The target is a bacterial acylphosphatase.

Target sequence: MATHLHITGIVQGVGYRASFDAEARRLNLSGWVRNRRDGSVEALVDGPAEAIENIIAWSRRGPSLARVTDVHVSVVDSPPPHPGRFEVLPTA

Starting nanobody (VHH), numbered sequentially along the chain: QWQLVESGGGLVQAGGSLRLSCTASGFTFPIFMMGWYRQTAGNEREWVAFIFSRGLKVYADSVEGRFTISRDNAKNTVYLQMNSLKPEDTAVYYCAARELSRGPRSSPLYWGQGTPVTVSS

A model of the two together, with the target as the first chain:
């Protein structure tokens, strides 16, 4: 299982995806982050529970230029991310 | 040896309510994440709700607004208040838990024995 985030607001073109990647790596999370063509950011994370809670809290704030209006959190049964790796995926 | 013990399942009419509970005991490390999955016959288990140790609650779309998860950390007990029950909520409900990680990776998900819930029309 993994934790899925769907992030909406002014979150593209403001360094959000790159900042999310840096924060996830700092927290030793596995998973990925990507922009969506509808303007949202999508991420999948797994790792230590405190790290998951911390990245969710961070995601509601984002970098200074972002304006996050919502973070929808869910659990998915998708194949787990590459253990020990965090990736920026192409825009989908 | 560790245990996850569910209770509170039963038969209820559609529109009714049930409260499930699950108590964790015998784990080596603190339980940081507890919640519920459910399974209908012939199908894989699906997640229902989780609560993290700091109180973050997450719900499946199909139950959000009807189900409420809560936790008593002193008793290592999680509760699922199920309101406005529908026949489609009929399943075996499994308590699930994760111990605090023993390293940088997530710990495995542990399962209870299950408590059956039947919602009649």
């Amino acid at each position: 299982m993994a934790t899925h985030l769907h992030i909406t607001g002014i979150v593209q073109g403001v360094g959000y995806r790159a900042s999310f990647d840096a924060e996830a790596r700092r927290l030793n999370l596995s998973g990925w982050v990507r922009n969506r063509r509808d303007g949202s950011v999508e991420a999948l994370v797994d790792g230590p529970a405190e790290a998951i809670e911390n990245i969710i809290a961070w995601s509601r704030r984002g970098p200074s230029l972002a304006r996050v209006t919502d973070v929808h959190v869910s659990v998915v049964d998708s194949p787990p991310p590459h253990p020990g790796r965090f990736e920026v995926l192409p825009t989908a | 040896q560790w245990q996850l013990v569910e209770s509170g399942g039963g038969l209820v009419q559609a529109g009714g309510s049930l409260r499930l509970s699950c108590t964790a005991s015998g784990f080596t490390f603190p339980i940081f994440m507890m919640g519920w999955y459910r399974q209908t016959a012939g199908n894989e288990r699906e997640w229902v709700a989780f609560i993290f140790s700091r109180g973050l609650k997450v719900y499946a779309d199909s139950v959000e607004g009807r189900f409420t998860i809560s936790r008593d950390n002193a008793k290592n007990t999680v509760y699922l208040q199920m309101n406005s029950l529908k026949p489609e909520d009929t399943a075996v409900y499994y308590c699930a838990a994760r111990e605090l990680s023993r390293g940088p990776r997530s710990s495995p998900l542990y399962w209870g024995q299950g408590t059956p819930v039947t919602v009649s029309s």

None of these binders has been made or tested, and all structures and binding effects are computed predictions.

Trial 1 makes p.Arg54Lys in the binder's CDR2 and p.Arg98His in CDR3. With these edits, the binder is predicted to bind worse than the starting design. Arg54 forms a salt bridge with target Glu53 and hydrogen bonds with target Asn54 and the Glu50 backbone. Lysine keeps the charge but loses these links, perhaps because it lacks arginine's spread of hydrogen-bond donors. His98 gives up the salt bridge to target Asp46, and the binder shifts. The starting design remains the incumbent, the best so far.

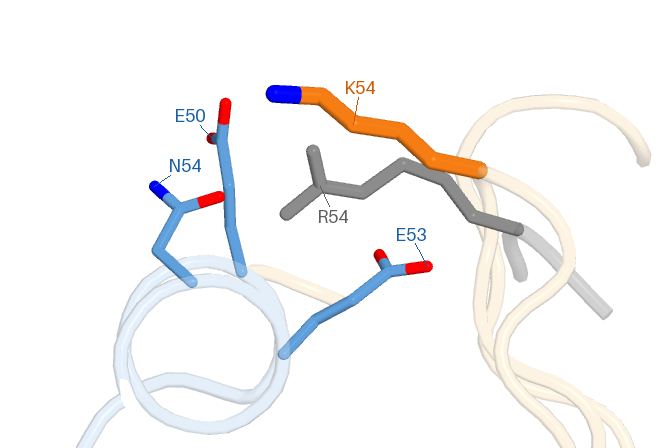
The p.Arg54Lys edit beside target Glu50, Glu53 and Asn54, with the old side chain gray, the new one orange and target residues blue. The close-ups each come from a single predicted structure, whose polar contacts are dashed; the text goes by what most predictions agree on, which may be fewer bonds.

Trial 2 makes p.Arg98Ser and p.Arg105Asp, both in CDR3. For this variant, the predicted interface is far worse. The arginines pack against target Met1 and Pro83 respectively, and Arg98 pairs with target Asp46; after the edits, the binder cannot be placed reliably. Removing positive charge and adding negative charge may suit this acidic site poorly. Neither edit is kept.

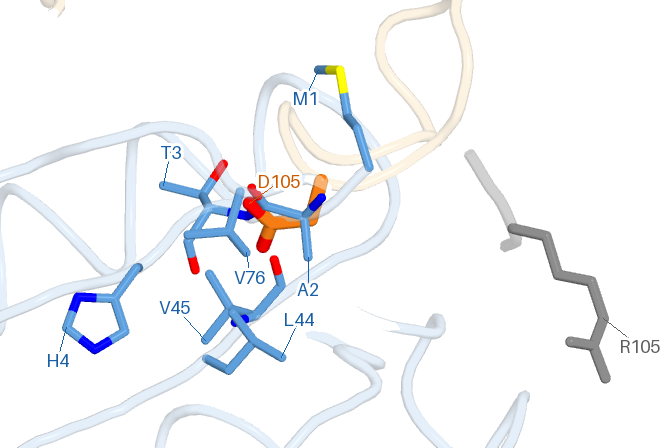
The p.Arg105Asp edit, overlaid on the earlier pose, with target Met1, Thr3 and Leu44.

Trial 3 makes p.Leu56Ile and p.Val58Ile in CDR2. All told, the variant is predicted to bind more strongly, and it becomes the incumbent. Where binder Leu56 packs only against target Ile56, the new isoleucine also reaches Glu53 and Ala57 of the same helix and makes a backbone hydrogen bond to Glu53. Binder Ile58 keeps valine's contact with target Val73, on a strand. A closer hydrophobic fit plausibly outweighs the losses, which include the salt bridge from Arg98 to target Asp46.

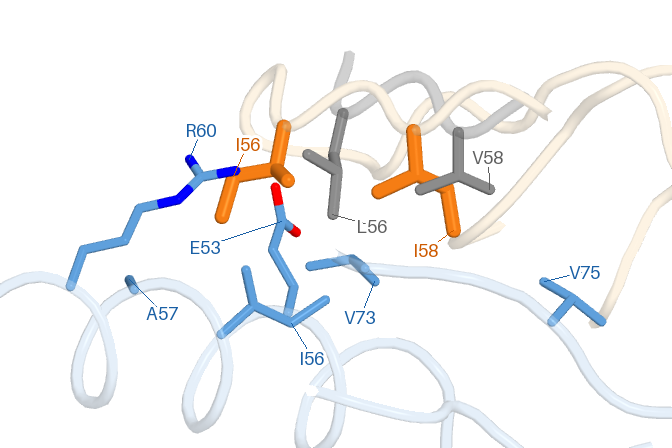
The p.Leu56Ile and p.Val58Ile edits with target Glu53, Ile56, Ala57 and Val73.

Trial 4 makes p.Met33Leu in CDR1 and p.Ser53Arg in CDR2. Judged against the incumbent, the predicted effect is an improvement, and both carry forward. Binder residue 33 trades target Met1 for Ala49, while binder Phe32 gains packing against target Ala49 and Glu53. Arg53 loses serine's hydrogen bonds to target Glu53 and only grazes it. The gain may come from CDR1 settling against the helix, but the edits cannot be separated here.

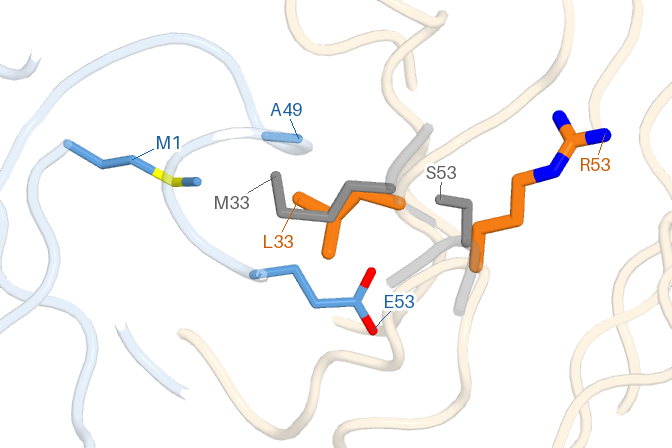
The p.Met33Leu and p.Ser53Arg edits with target Met1, Ala49 and Glu53.

Trial 5 makes p.Leu100Ala and p.Pro104Glu in CDR3. If both are made, the binder is expected to bind better, so this is the new incumbent. Alanine gives up most of leucine's packing against target Glu50, and neighboring binder Ser101 gains a hydrogen bond to that glutamate. Glu104, like the proline, only brushes the target loop at Pro48, now also at Asn28. A smaller neighbor or a freer backbone may help Ser101 reach its partner.

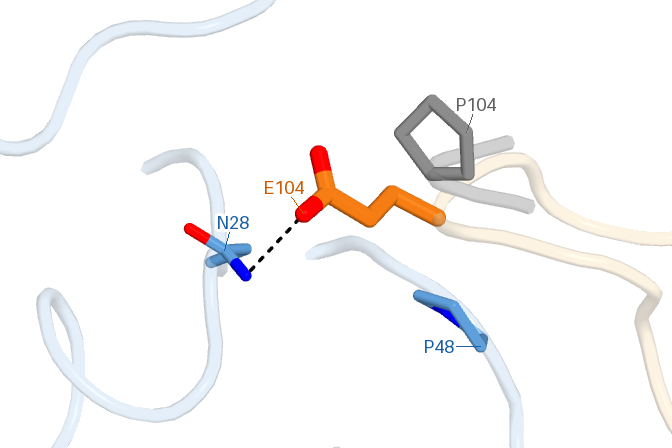
The p.Pro104Glu edit with target Asn28 and Pro48.

Trial 6 makes p.Phe29Ser in CDR1 and p.Ile58Val. For this variant, the modelled interface is far worse, and the incumbent stands. Binder residue 29 has no lasting target contact in either form, and Val58 still meets target Val73. Ser101 loses its hydrogen bond to target Glu50, but the contacts hardly explain so large a drop. Phe29 may support its own loop, or the extra carbon of Ile58 may matter.

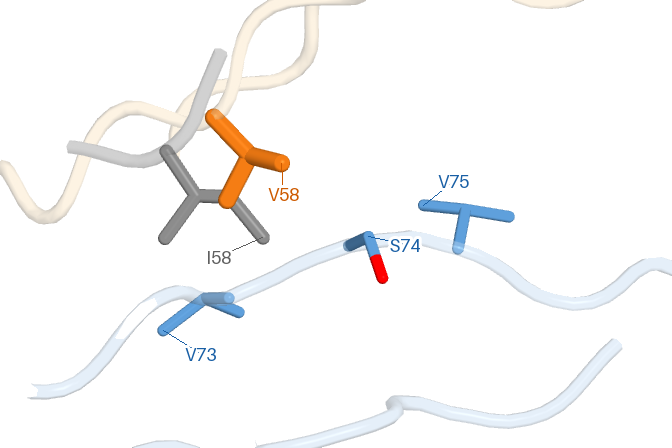
The p.Ile58Val edit with target Val73, Ser74 and Val75.

Trial 7 makes p.Ile58Asp and p.Ser101Pro. Overall, the variant is predicted to bind far more weakly and is discarded. No dependable binding arrangement emerges. Aspartate puts a charge where Ile58 meets the hydrophobic target Val73, while proline has neither the hydroxyl nor the backbone NH that Ser101 can offer target Glu50. Either change could be damaging.

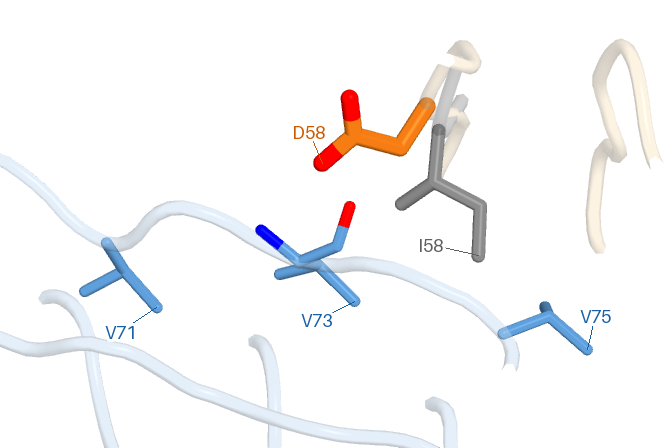
The p.Ile58Asp edit, overlaid on the earlier pose, with target Val71, Val73 and Val75.

Trial 8 makes p.Arg54Lys and p.Ile58Phe. Relative to the incumbent, the effect is a reduction in predicted binding, and neither is kept. Lysine again loses the salt bridge to target Glu53 and the hydrogen bond to target Asn54. Phe58 spreads across target Val73, Ser74 and Val75, while Ser101 loses its hydrogen bond to target Glu50. Touching more of the strand does not guarantee a better design.

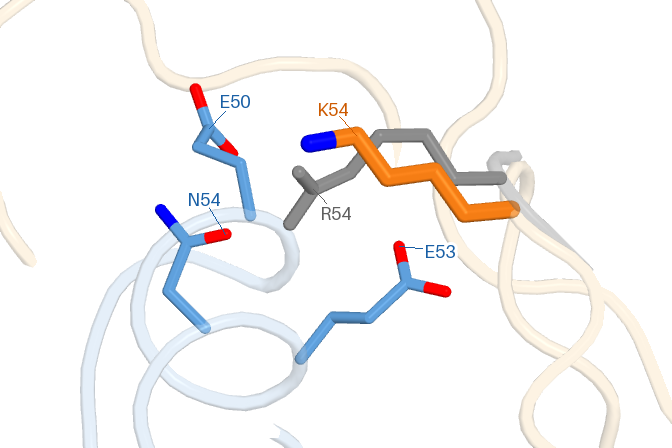
The p.Arg54Lys edit with target Glu50, Glu53 and Asn54.

Trial 9 makes p.Ile58Leu and, in CDR3, p.Ser106Tyr. With this pair, the binder is predicted to bind worse, so the incumbent stays. Leu58 reaches target Ile56 as well as Val73, and Tyr106 lies against target Gly47 and Pro48, which serine only skims. The added packing comes with another loss of the Ser101 hydrogen bond, suggesting that the new shapes disturb the fit nearby.

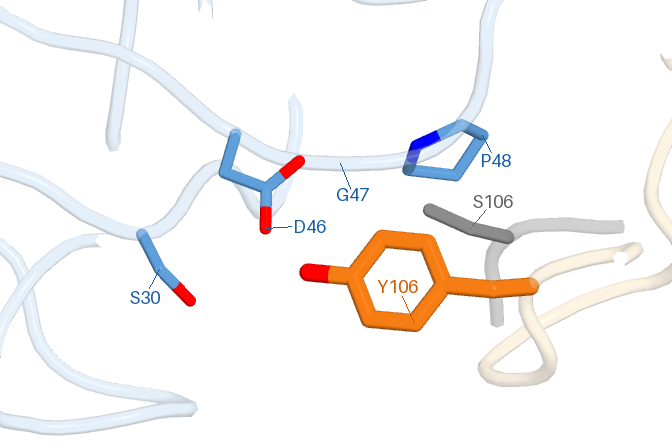
The p.Ser106Tyr edit with target Asp46, Gly47 and Pro48.

Trial 10 makes p.Leu33Met and p.Glu104Pro, restoring two starting residues. For this variant, predicted binding is about the same, and the incumbent is retained. Met33 packs against target Met1 and Ala49, which Leu33 touches only lightly in the incumbent, and residue 104 stays marginal. Unless these reversions offset each other, Leu33 and Glu104 seem dispensable.

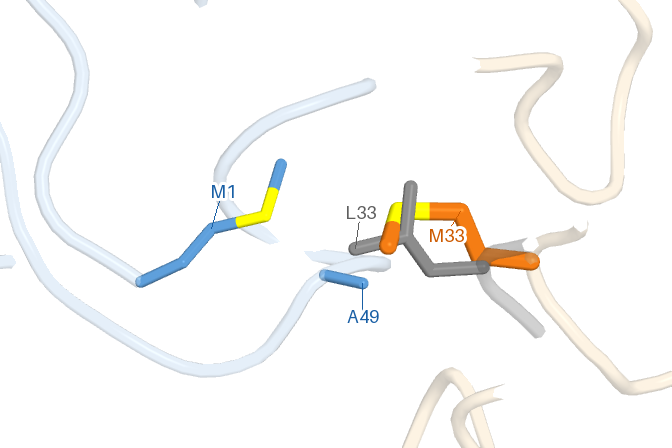
The p.Leu33Met edit with target Met1 and Ala49.

Trial 11 makes p.Phe32Gln in CDR1 and p.Gly55Lys in CDR2. All told, the variant is expected to bind about as well as the incumbent, and it is not adopted. Gln32 preserves packing against target Ala49 and Glu50 and forms a hydrogen bond to Glu53. Meanwhile, binder residues 55 and 56 lose their backbone hydrogen bonds to that same glutamate. Gains and losses may cancel.

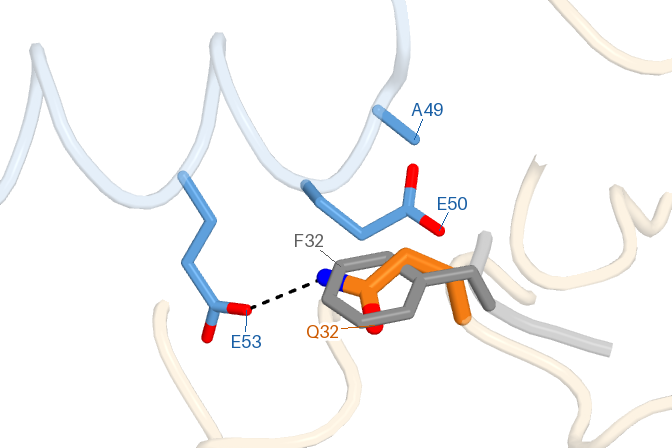
The p.Phe32Gln edit with target Ala49, Glu50 and Glu53.

Trial 12 makes p.Ile58Val and p.Glu104Pro. The computed effect on binding is a large reduction, and both are dropped. The binder shifts: Val58 meets target Ser74 as well as Val73, Pro104 moves onto target Ile52, and Arg54 loses its salt bridge to target Glu53. Since Pro104 is tolerated in trial 10, suspicion falls on Val58, although that trial also carries another edit.

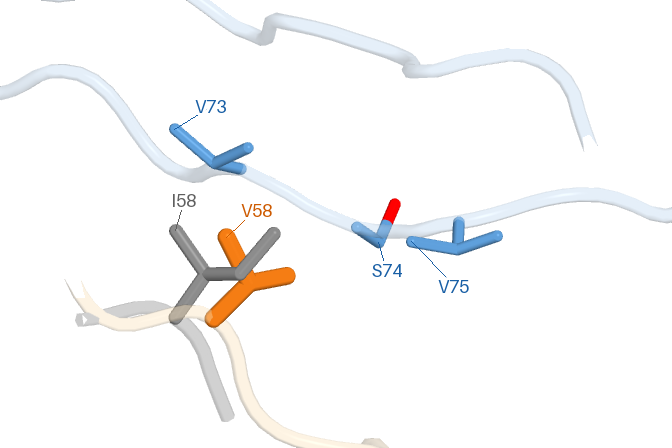
The p.Ile58Val edit beside target Val73, Ser74 and Val75.

Trial 13 makes p.Ile58Val and p.Ala100Tyr. If these are made, the binder is predicted to bind worse, leaving the incumbent in place. Where alanine scarcely reaches the target, Tyr100 packs against target Ala49 and hydrogen-bonds to Glu53. Val58 keeps target Val73, but binder Phe32 and Phe52 each lose a helix contact. The milder decline than in the other Val58 trials could reflect partial compensation by tyrosine.

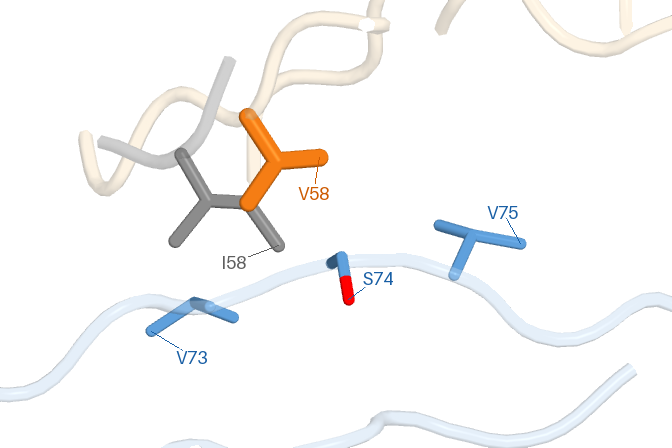
The p.Ile58Val edit with the target strand from Val73 to Val75.

Trial 14 makes p.Phe52Ile and p.Ile56Pro in CDR2. For this variant, the predicted interface is far worse, and the edits are rejected. In the incumbent, these two binder residues together cover target Ala49, Ile52, Glu53, Ile56 and Ala57; the variant finds no convincing placement. Losing the ring probably removes broad packing, and proline may disrupt the backbone hydrogen bond to target Glu53.

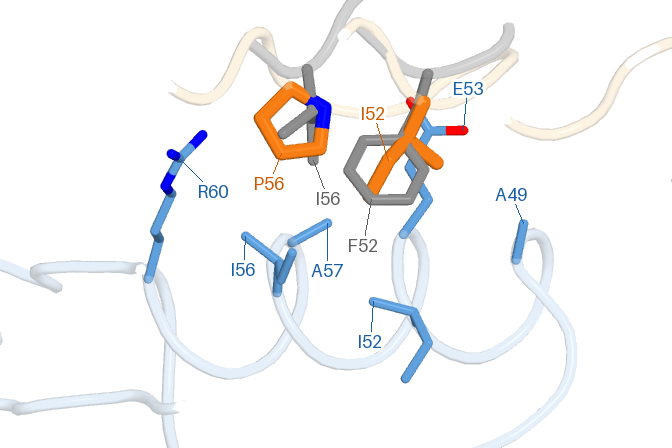
The p.Phe52Ile and p.Ile56Pro edits, overlaid on the earlier pose, with target Ala49, Ile52, Glu53 and Ile56.

Trial 15 makes p.Phe32Thr and p.Phe52Tyr. Taken together, they give stronger predicted binding and a new incumbent. Tyr52 keeps phenylalanine's contacts with target Ala49, Ile52, Glu53 and Ile56, consistent with an aromatic ring suiting this helix face. The smaller Thr32 retains only target Glu50, and Ser101 loses its hydrogen bonds to that residue. These contacts do not explain the gain, and they caution against blaming earlier declines on Ser101 alone.

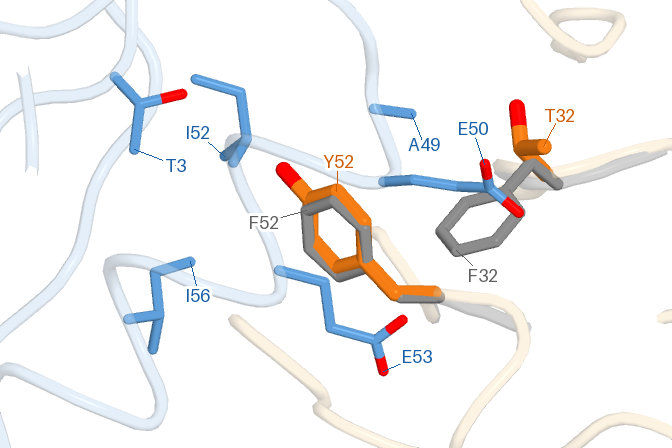
The p.Phe52Tyr and p.Phe32Thr edits with target Ala49, Glu50, Ile52, Glu53 and Ile56.

Trial 16 makes p.Ile58Trp and p.Ser106Arg. Judged against the incumbent, predicted binding falls sharply, and neither edit survives. Ile58 rests against target Val73 and Ser106 hydrogen-bonds to the backbone of target Gly47, whereas the variant cannot be positioned with confidence. Both replacements are much larger, so crowding is a reasonable guess.

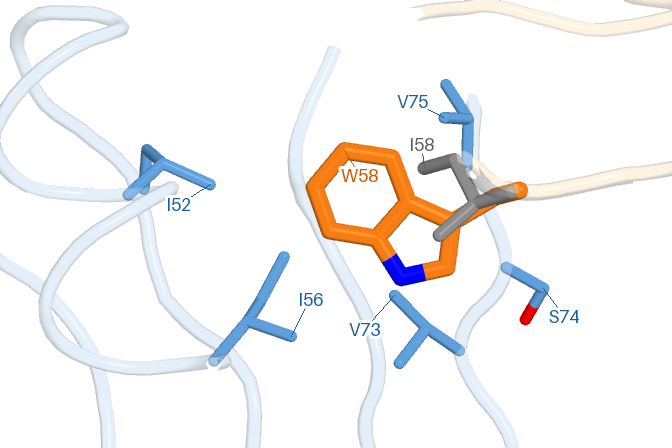
The p.Ile58Trp edit, overlaid on the earlier pose, with target Ile56, Val73 and Val75.

Trial 17 makes p.Ile56Leu and p.Ile58Met. With these edits, the binder is expected to bind far worse, and the incumbent holds. Met58 still touches target Val73, but Leu56 loses target Ala57 and the backbone hydrogen bond to target Glu53. Binder Gly55 also loses its bond to Glu53, and Tyr52 leaves target Ile56. Hydrophobicity alone seems insufficient; isoleucine's branching near the backbone may help hold CDR2 in shape.

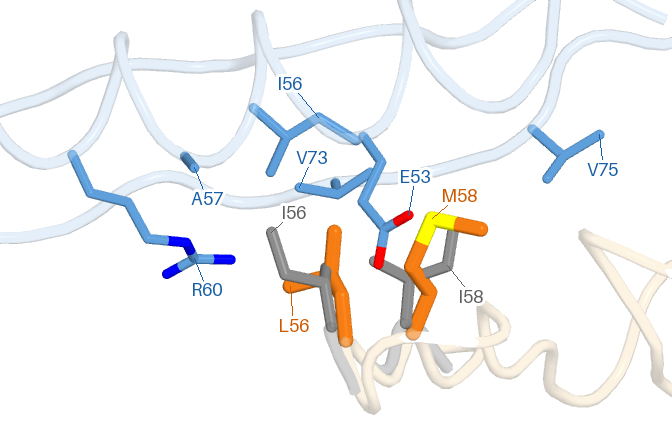
The p.Ile56Leu and p.Ile58Met edits with target Glu53, Ile56, Ala57 and Val73.

Trial 18 makes p.Phe50Leu and p.Ile56His in CDR2. For this variant, the computed interface is far worse, so it is set aside. Leu50 hardly reaches target Met1 and Val75, against which the phenylalanine ring packs. His56 hydrogen-bonds to target Glu53 but gives up target Ile56 and Ala57. A polar contact apparently cannot repay the packing lost at both positions.

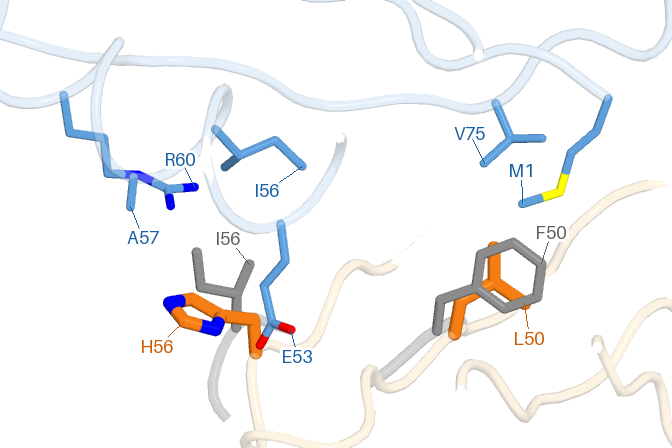
The p.Ile56His and p.Phe50Leu edits with target Met1, Glu53, Ile56 and Val75.

Trial 19 makes p.Arg53Tyr and p.Arg54Tyr. All told, the variant is predicted to bind more weakly and is not kept. Tyr53 gains a backbone hydrogen bond to target Glu53, but Tyr54 loses arginine's hydrogen bond to target Asn54, and Thr32 leaves target Glu50. Removing two positive charges beside an acidic helix probably contributes.

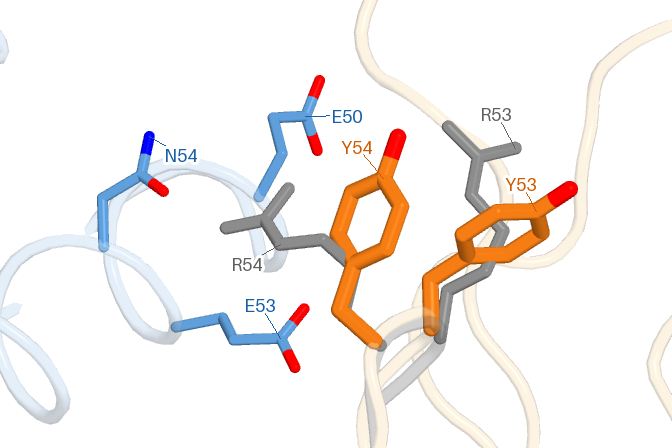
The p.Arg54Tyr and p.Arg53Tyr edits with target Glu50, Glu53 and Asn54.

The overall best is the design from trial 15, which has a confidently modelled interface and is predicted to bind far better than the start. It carries p.Phe32Thr, p.Met33Leu, p.Phe52Tyr, p.Ser53Arg, p.Leu56Ile, p.Val58Ile, p.Leu100Ala and p.Pro104Glu.

Final sequence: QWQLVESGGGLVQAGGSLRLSCTASGFTFPITLMGWYRQTAGNEREWVAFIYRRGIKIYADSVEGRFTISRDNAKNTVYLQMNSLKPEDTAVYYCAAREASRGERSSPLYWGQGTPVTVSS

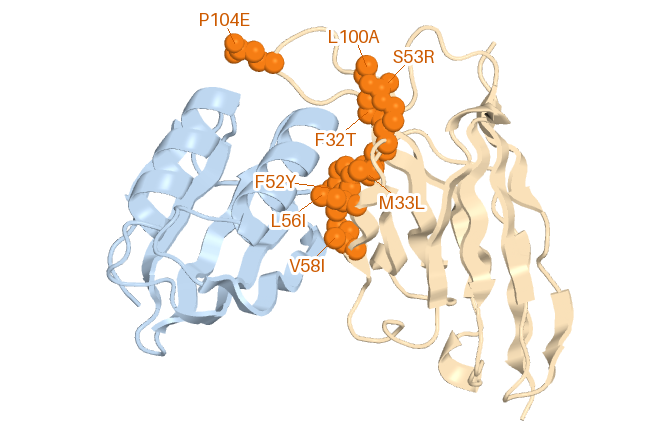
The whole final complex, with the target pale blue, the binder pale orange and side chains that differ from the start as orange spheres.

Against this target, the predictions favor an interface carried by CDR2, though paired edits make each positional preference an inference. On the target helix, they favor an aromatic ring at binder position 52, isoleucine at 56, and arginine at 54 beside target Glu53 and Asn54, with the backbone of binder residues 54 to 56 hydrogen-bonding to Glu53. On the target strand, they favor binder Ile58 against Val73 and binder Phe50 against Val75 and nearby Met1. Framework Trp47 and Asp61, never edited, extend the contact to target Ser74, Val75 and His72. Binder positions 32, 33 and 104 appear more forgiving, and small residues at 100 and 106 serve well.

The predictions disfavor replacing binder Ile58, since every variant that does so fares worse, whether the replacement is smaller, larger, charged or merely branched differently. They also weigh against shrinking the binder's rings at 50 and 52, exchanging Ile56, placing proline where the backbone hydrogen-bonds to the target, and giving up Arg54 or Arg98 opposite this acidic surface.